# Editing a minibinder against the sporulation protein YqfC

The surface of YqfC covered by this binder is made mostly of β-strands, with a loop at one end. It offers hydrophobic side chains flanked by lysines, along with exposed backbone groups that can form hydrogen bonds. An 87-residue helical minibinder lay across it.

Target sequence: MLNVIDNALRDKNYYVCLYDNCVYIYNYEVIISFGKSSIALKACDKKICISGNDLKIKKLMTKELLIEGDIKSVKYE

Starting binder: GQEEELEEIEQEILMVLIELTRYADDEVERIINRILRAAYRAAEKGDKKALKKIARSVRRLVRRVARNGKGSKDLEKYERKIERLAQ

Predicted starting complex, target first:
């Protein structure tokens, strides 16, 4: 399914996948801050804030991030 | 209190692991994620001894990554912080 998103992202943009209790981020640049209620990151010069409860970093990779927890919102700042 | 100290140790370990990811190759990345899971497990159990042991593992990883030359000055700051927690 990644190639469908890749058509929109042929310029190597980021994307965010929302699941019931997980958020997957592809091609993030840096994690600005993190905690149990929020995680802020930068992707394509935009700041993205993921808010929720009991947030944990499930996988931490150079360009990929998997966050587990009760996700309340994903917002640009 | 003891609960605040455990949270501080956990948070510092996570902060250093996040910073190390910026300099990680595939092998270091696998090590980071193994440590990450162990840190969350130890914190969930309230196991301070385990968290300090994990902090020592993180310190060794910081030194290993710093020897490769990339980001070594930035990593010295984190090495000193984690060193105090590992005692």
């Amino acid at each position: 399914m990644l190639n469908v998103i890749d058509n929109a992202l042929r310029d190597k943009n980021y994307y965010v996948c929302l699941y019931d209790n997980c958020v997957y981020i592809y091609n993030y640049e840096v994690i600005i801050s993190f905690g149990k209620s929020s995680i802020a990151l930068k992707a394509c010069d935009k700041k993205i804030c993921i808010s929720g409860n009991d947030l944990k970093i499930k996988k931490l990779m150079t360009k990929e991030l998997l966050i587990e927890g009760d996700i309340k919102s994903v917002k640009y700042e | 209190g003891q609960e605040e100290e455990l949270e501080e140790i956990e948070q510092e370990i996570l902060m250093v692991l996040i910073e190390l990811t910026r300099y990680a190759d595939d092998e270091v990345e696998r090590i980071i994620n193994r440590i990450l899971r162990a840190a969350y497990r130890a914190a969930e159990k309230g196991d301070k001894k385990a968290l300090k042991k994990i902090a020592r593992s993180v310190r060794r990883l910081v030194r290993r990554v710093a020897r490769n030359g990339k980001g070594s000055k930035d990593l010295e700051k984190y090495e000193r912080k984690i060193e105090r927690l590992a005692q």

The binder's first helix covered the target's Ile31, Phe34, Ile57 and Leu60, while its second ran along target residues Lys56 to Thr62. Each round made one edit to the running best, initially the starting binder. All structures and binding effects described here were computed, and none was measured.

## Round 1: L17I

The binder's Leu17, in the first helix, only grazed the target's Leu60. Replacing it with isoleucine was computed to be unfavorable. The new residue made the same marginal contact, but the binder's Ile18 lost touch with Leu60. Branching close to the backbone may have disturbed the neighboring packing.

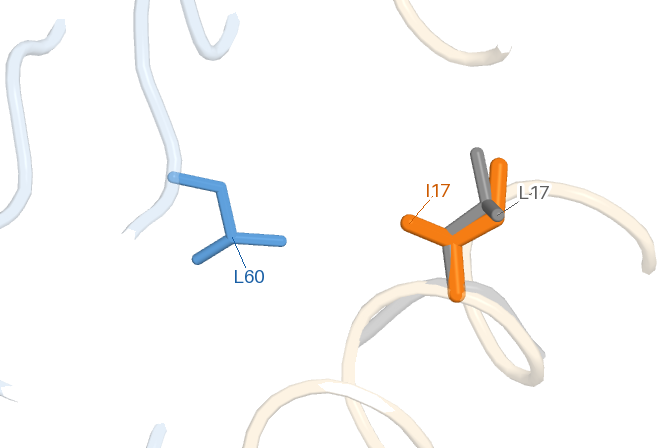
L17I beside the target's Leu60, with the old side chain in gray, the new one in orange and the target in blue. Only one of the repeated predictions is pictured each time, with dashes for its possible hydrogen bonds; some don't hold up in repeat predictions, and the text doesn't count them.

## Round 2: L14V

Leu14, a turn earlier in that helix, rested against the target's Phe34. With valine there, predicted affinity was essentially unchanged, and the edit was not kept. Val14 still reached the ring, although the binder's Gln11 stopped packing against it. A smaller hydrophobic group apparently sufficed.

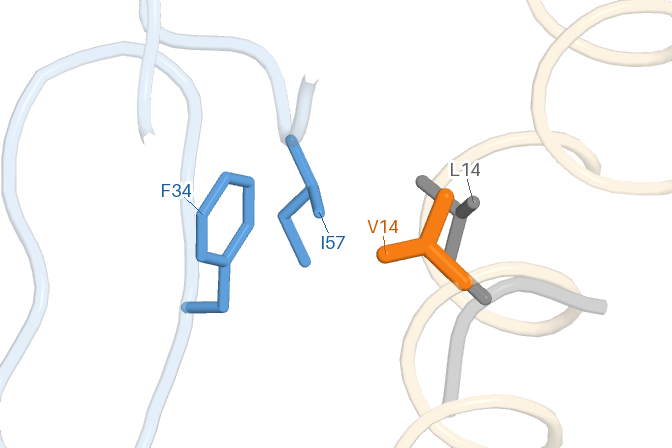
L14V with the target's Phe34 and Ile57.

## Round 3: N33R

In the binder's second helix, Asn33 formed a hydrogen bond with the backbone of the target's Leu60. Arginine was expected to reduce affinity sharply. The complex could no longer be modelled reliably, so the reason is uncertain. A long, charged side chain may be a poor substitute for a short amide so close to a strand's backbone.

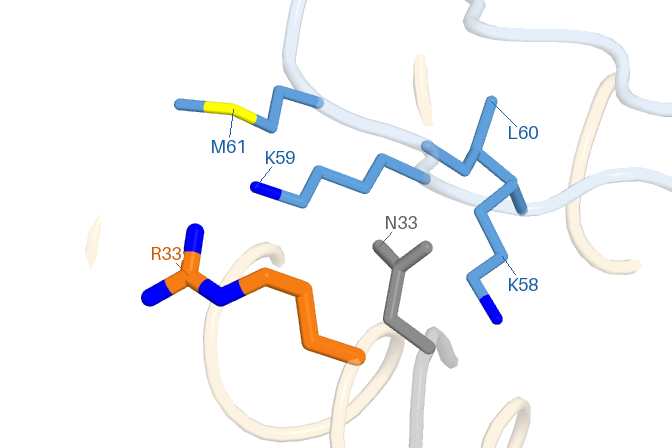
N33R alongside target residues Lys58 to Met61.

## Round 4: N33D

The same Asn33, bonded to the target's Leu60 backbone, next became aspartate. Predicted affinity was lower. Asp33 formed a salt bridge with the target's Lys59, but the backbone bond disappeared, and the binder's Ile18 lost contact with the target's Phe34. Aspartate resembles asparagine in shape but lacks its hydrogen-bond donor, a loss the new charge pair probably could not repay.

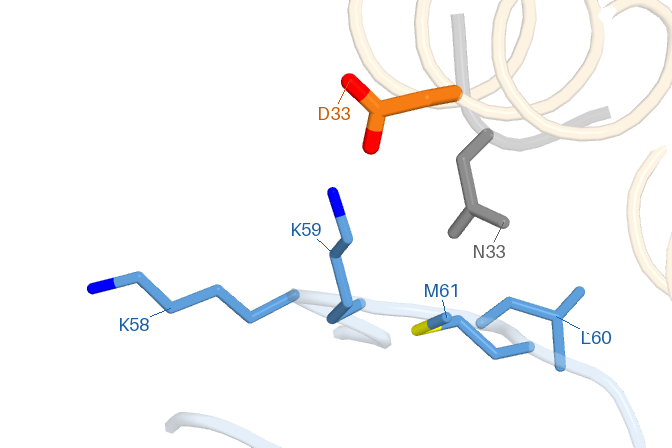
N33D alongside target residues Lys58 to Met61.

## Round 5: Q11W

The binder's Gln11, in the first helix, both lay against the target's Phe34 and hydrogen-bonded to its backbone. Tryptophan was computed to be strongly unfavorable. It kept the packing contact without the hydrogen bond. Its large, rigid ring system may have been hard to accommodate beside Phe34.

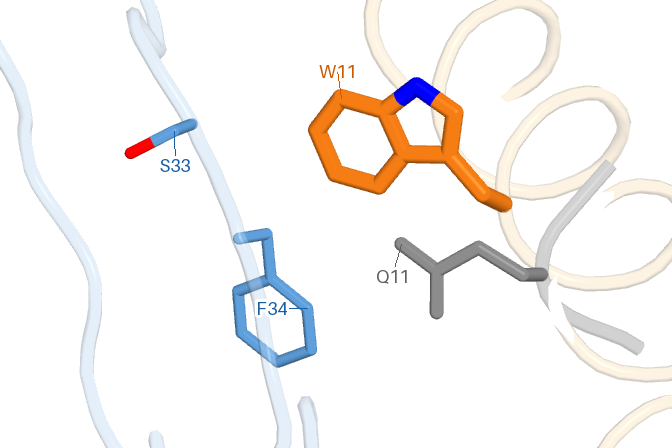
Q11W near the target's Ser33 and Phe34.

## Round 6: Y40Q

Tyr40, in the binder's second helix, leaned on the target's Lys56 and Ile57 and hydrogen-bonded to the Ile57 backbone. Glutamine gave a much lower predicted affinity, and no dependable bound arrangement emerged. Although glutamine can form hydrogen bonds, it probably could not replace a broad ring that also holds a hydroxyl in position.

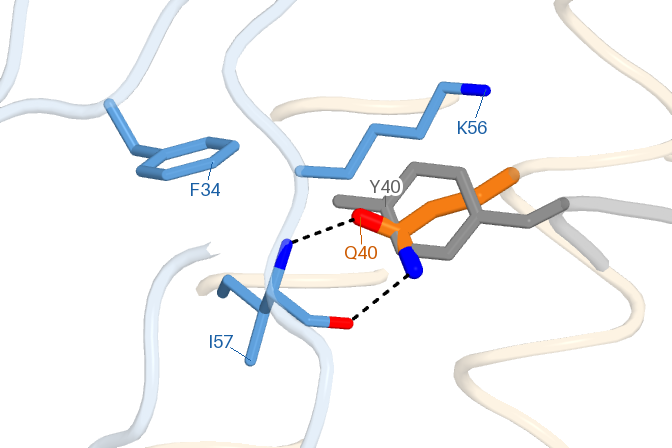
Y40Q with the target's Phe34, Lys56 and Ile57.

## Round 7: E29Q

Earlier in that helix, the binder's Glu29 touched the target's Met61 and hydrogen-bonded to both the backbone and side chain of Thr62. The change to glutamine was expected to reduce affinity. Gln29 stayed against Met61 but lost both bonds. This loop seems to suit a carboxylate, whose two oxygens can accept hydrogen bonds from a backbone NH and a hydroxyl together.

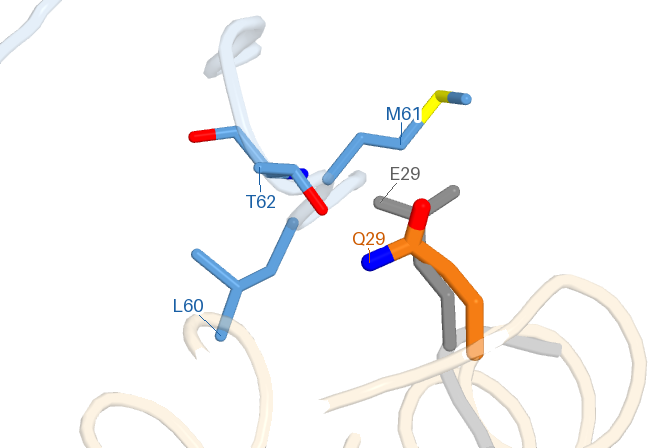
E29Q facing the target's Leu60, Met61 and Thr62.

## Round 8: M15R

The binder's Met15 was another first-helix contact for the target's Phe34. With arginine in its place, predicted affinity was higher, and this design became the running best. Arg15 preserved the ring contact and added a hydrogen bond to the backbone of the target's Ile32. Its hydrocarbon stem probably stood in for methionine while its tip reached an available carbonyl.

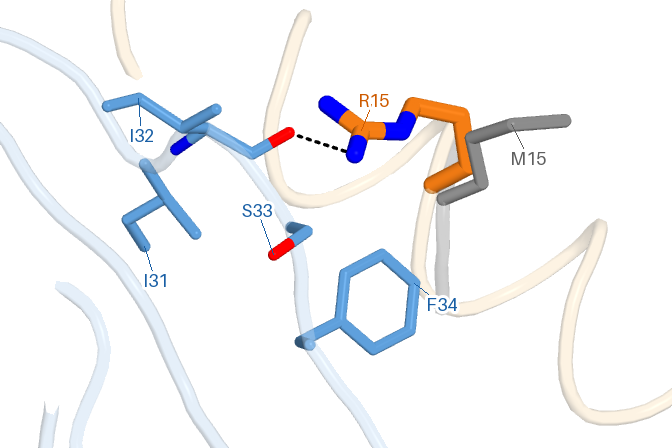
M15R alongside target residues Ile31 to Phe34.

## Round 9: T21V

Further along the first helix, the binder's Thr21 sat against the target's Leu60, and in the running best its backbone hydrogen-bonded to the target's Thr62. Valine was expected to enhance affinity, so it joined M15R in the running best. Val21 kept both interactions and also reached the target's Met61. Exchanging a hydroxyl for a methyl preserves the shape and likely suited these hydrophobic neighbors better.

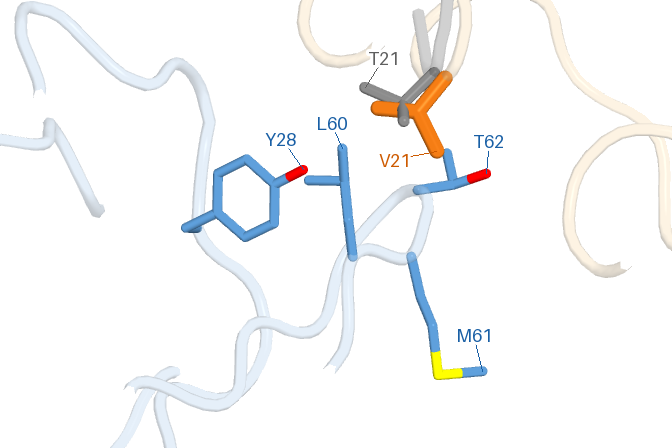
T21V with the target's Tyr28, Leu60, Met61 and Thr62.

## Round 10: Q11I

In the M15R/T21V design, the binder's Gln11 still touched the target's Phe34 but no longer bonded to its backbone. Isoleucine left predicted affinity about the same and was not adopted. Ile11 also met the ring, suggesting that a polar group was dispensable here. Tryptophan's penalty may therefore have come from bulk, though it was tested before the two retained edits.

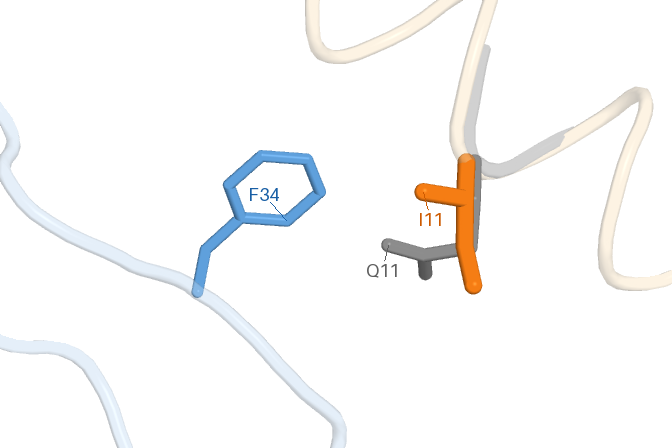
Q11I beside the target's Phe34.

## Round 11: I31S

The binder's own Ile31, in the second helix, had no persistent contact with the target. Serine was computed to be roughly neutral and was not retained. It made no lasting contact either, which probably explains why so different a side chain mattered so little.

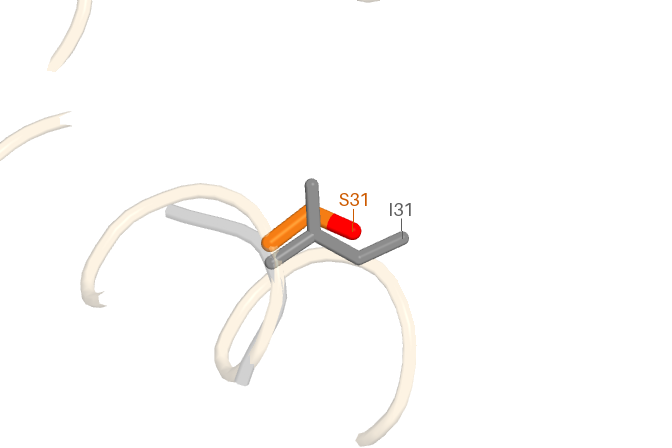
I31S in the binder, with no target residue close enough to be drawn.

## Round 12: I18R

Ile18, in the binder's first helix, nestled among the target's Ile31, Phe34 and Ile57. Predicted affinity fell steeply with arginine. Arg18 hydrogen-bonded to the backbone of the target's Ile31 and Ile32 and still touched Ile31 and Phe34. However, it lost Ile57, and the binder's Gln11 lost Phe34. The cost of placing a long, charged group in a hydrophobic patch likely outweighed the added bonds.

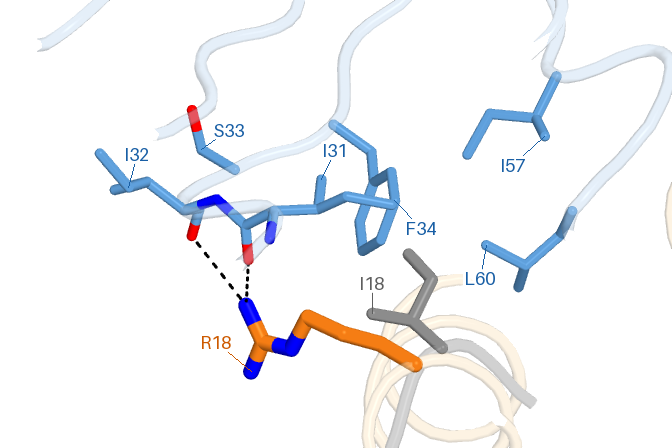
I18R among the target's Ile31 to Phe34, Ile57 and Leu60.

## Round 13: Y78A

Tyr78, in the binder's fourth helix, made no sustained contact with the target. Trimming it to alanine had no appreciable effect on predicted affinity, and the running best stood. Ala78 was likewise out of contact, so the ring appeared to contribute little to the modelled interface.

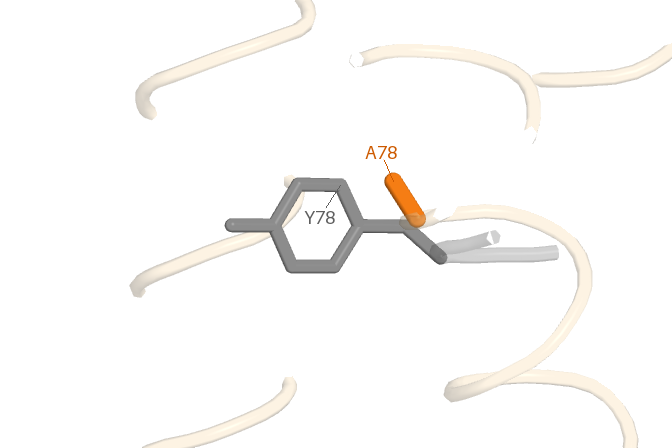
Y78A in the binder, with no target residue close enough to be drawn.

## Round 14: I18V

The binder's Ile18, touching the target's Ile31, Phe34 and Ile57, was next shortened to valine. Predicted affinity held about level, and isoleucine stayed. Val18 kept the first two contacts and lost Ile57. Since arginine had also lost Ile57, hydrophobic character and compact shape seem to matter more here than that one contact.

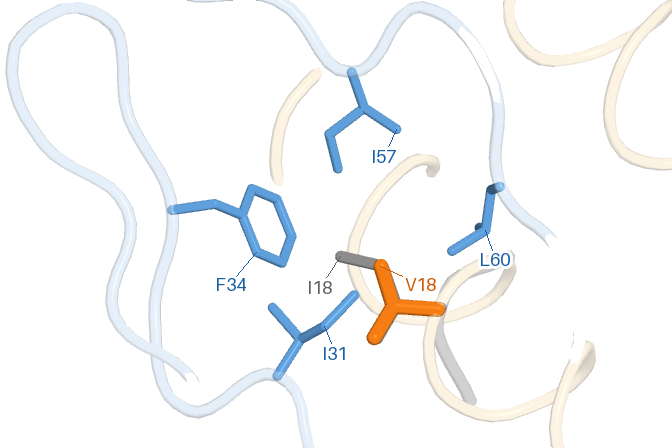
I18V among the target's Ile31, Phe34, Ile57 and Leu60.

## Round 15: L17F

The binder's Leu17, still just brushing the target's Leu60, was changed to phenylalanine. This was computed to be unfavorable. The ring made no more contact with Leu60, while the binder's Asn33 gained a contact with the target's Lys59. These contacts do not explain the decline. With isoleucine also disfavored, leucine may simply fit best within the binder's own helices.

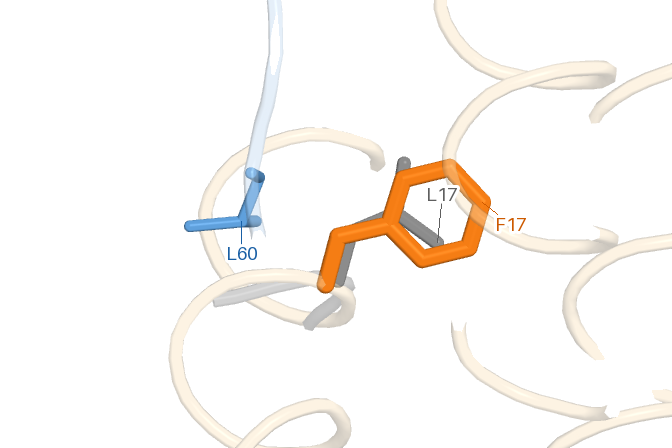
L17F beside the target's Leu60.

## Round 16: L36I

Leu36, in the binder's second helix, lay against the target's Ile57. Isoleucine made little difference to predicted affinity and was not carried forward. Ile36 touched both Ile57 and Leu60, and the binder's Glu7 and Asn33 gained packing contacts with the target's Lys36 and Lys59, respectively. Meanwhile, the binder's Leu14 and Arg15 lost the target's Phe34, so gains and losses may have cancelled.

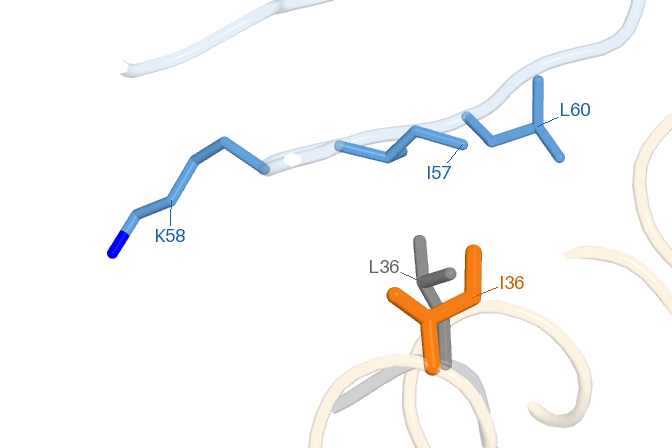
L36I with the target's Ile57, Lys58 and Leu60.

## The final design

The best design overall was M15R/T21V, with a much higher predicted affinity than the starting binder and a confidently modelled interface.

Final binder: GQEEELEEIEQEILRVLIELVRYADDEVERIINRILRAAYRAAEKGDKKALKKIARSVRRLVRRVARNGKGSKDLEKYERKIERLAQ

In the final model, salt bridges joined the binder's Glu7 and Glu44 to the target's Lys36 and Lys56, respectively, though neither glutamate was tested by an edit. The binder's Arg15 still lay against the target's Phe34, but its bond to the target's Ile32 was absent, leaving that explanation for its benefit tentative.

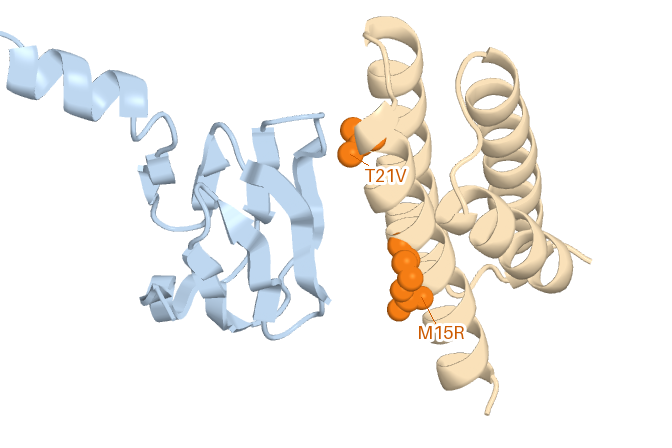
The whole final complex, with the target in pale blue, the binder in pale orange and the side chains changed by M15R/T21V as orange spheres.

## What this target wants from a binder

Along the first helix, the predictions favored compact hydrophobic residues: isoleucine or valine at binder position 18 for the patch around the target's Phe34, and valine at 21 for the target's Leu60 and Met61. Around Phe34, they preferred arginine to methionine at binder position 15, and accepted glutamine or isoleucine at 11 and leucine or valine at 14.

Along the second helix, they favored precise hydrogen bonds to the target's backbone, from the binder's Glu29 to Thr62, Asn33 to Leu60 and Tyr40 to Ile57. Every replacement tried at those three positions lowered predicted affinity. Binder position 36 accepted either leucine or isoleucine against the target's Ile57.

The predictions argued against charge at binder positions 18 and 33, a bulky ring at 11, and isoleucine or phenylalanine in place of Leu17. New hydrogen bonds or salt bridges were not enough when they came at the expense of hydrophobic packing or an existing backbone bond.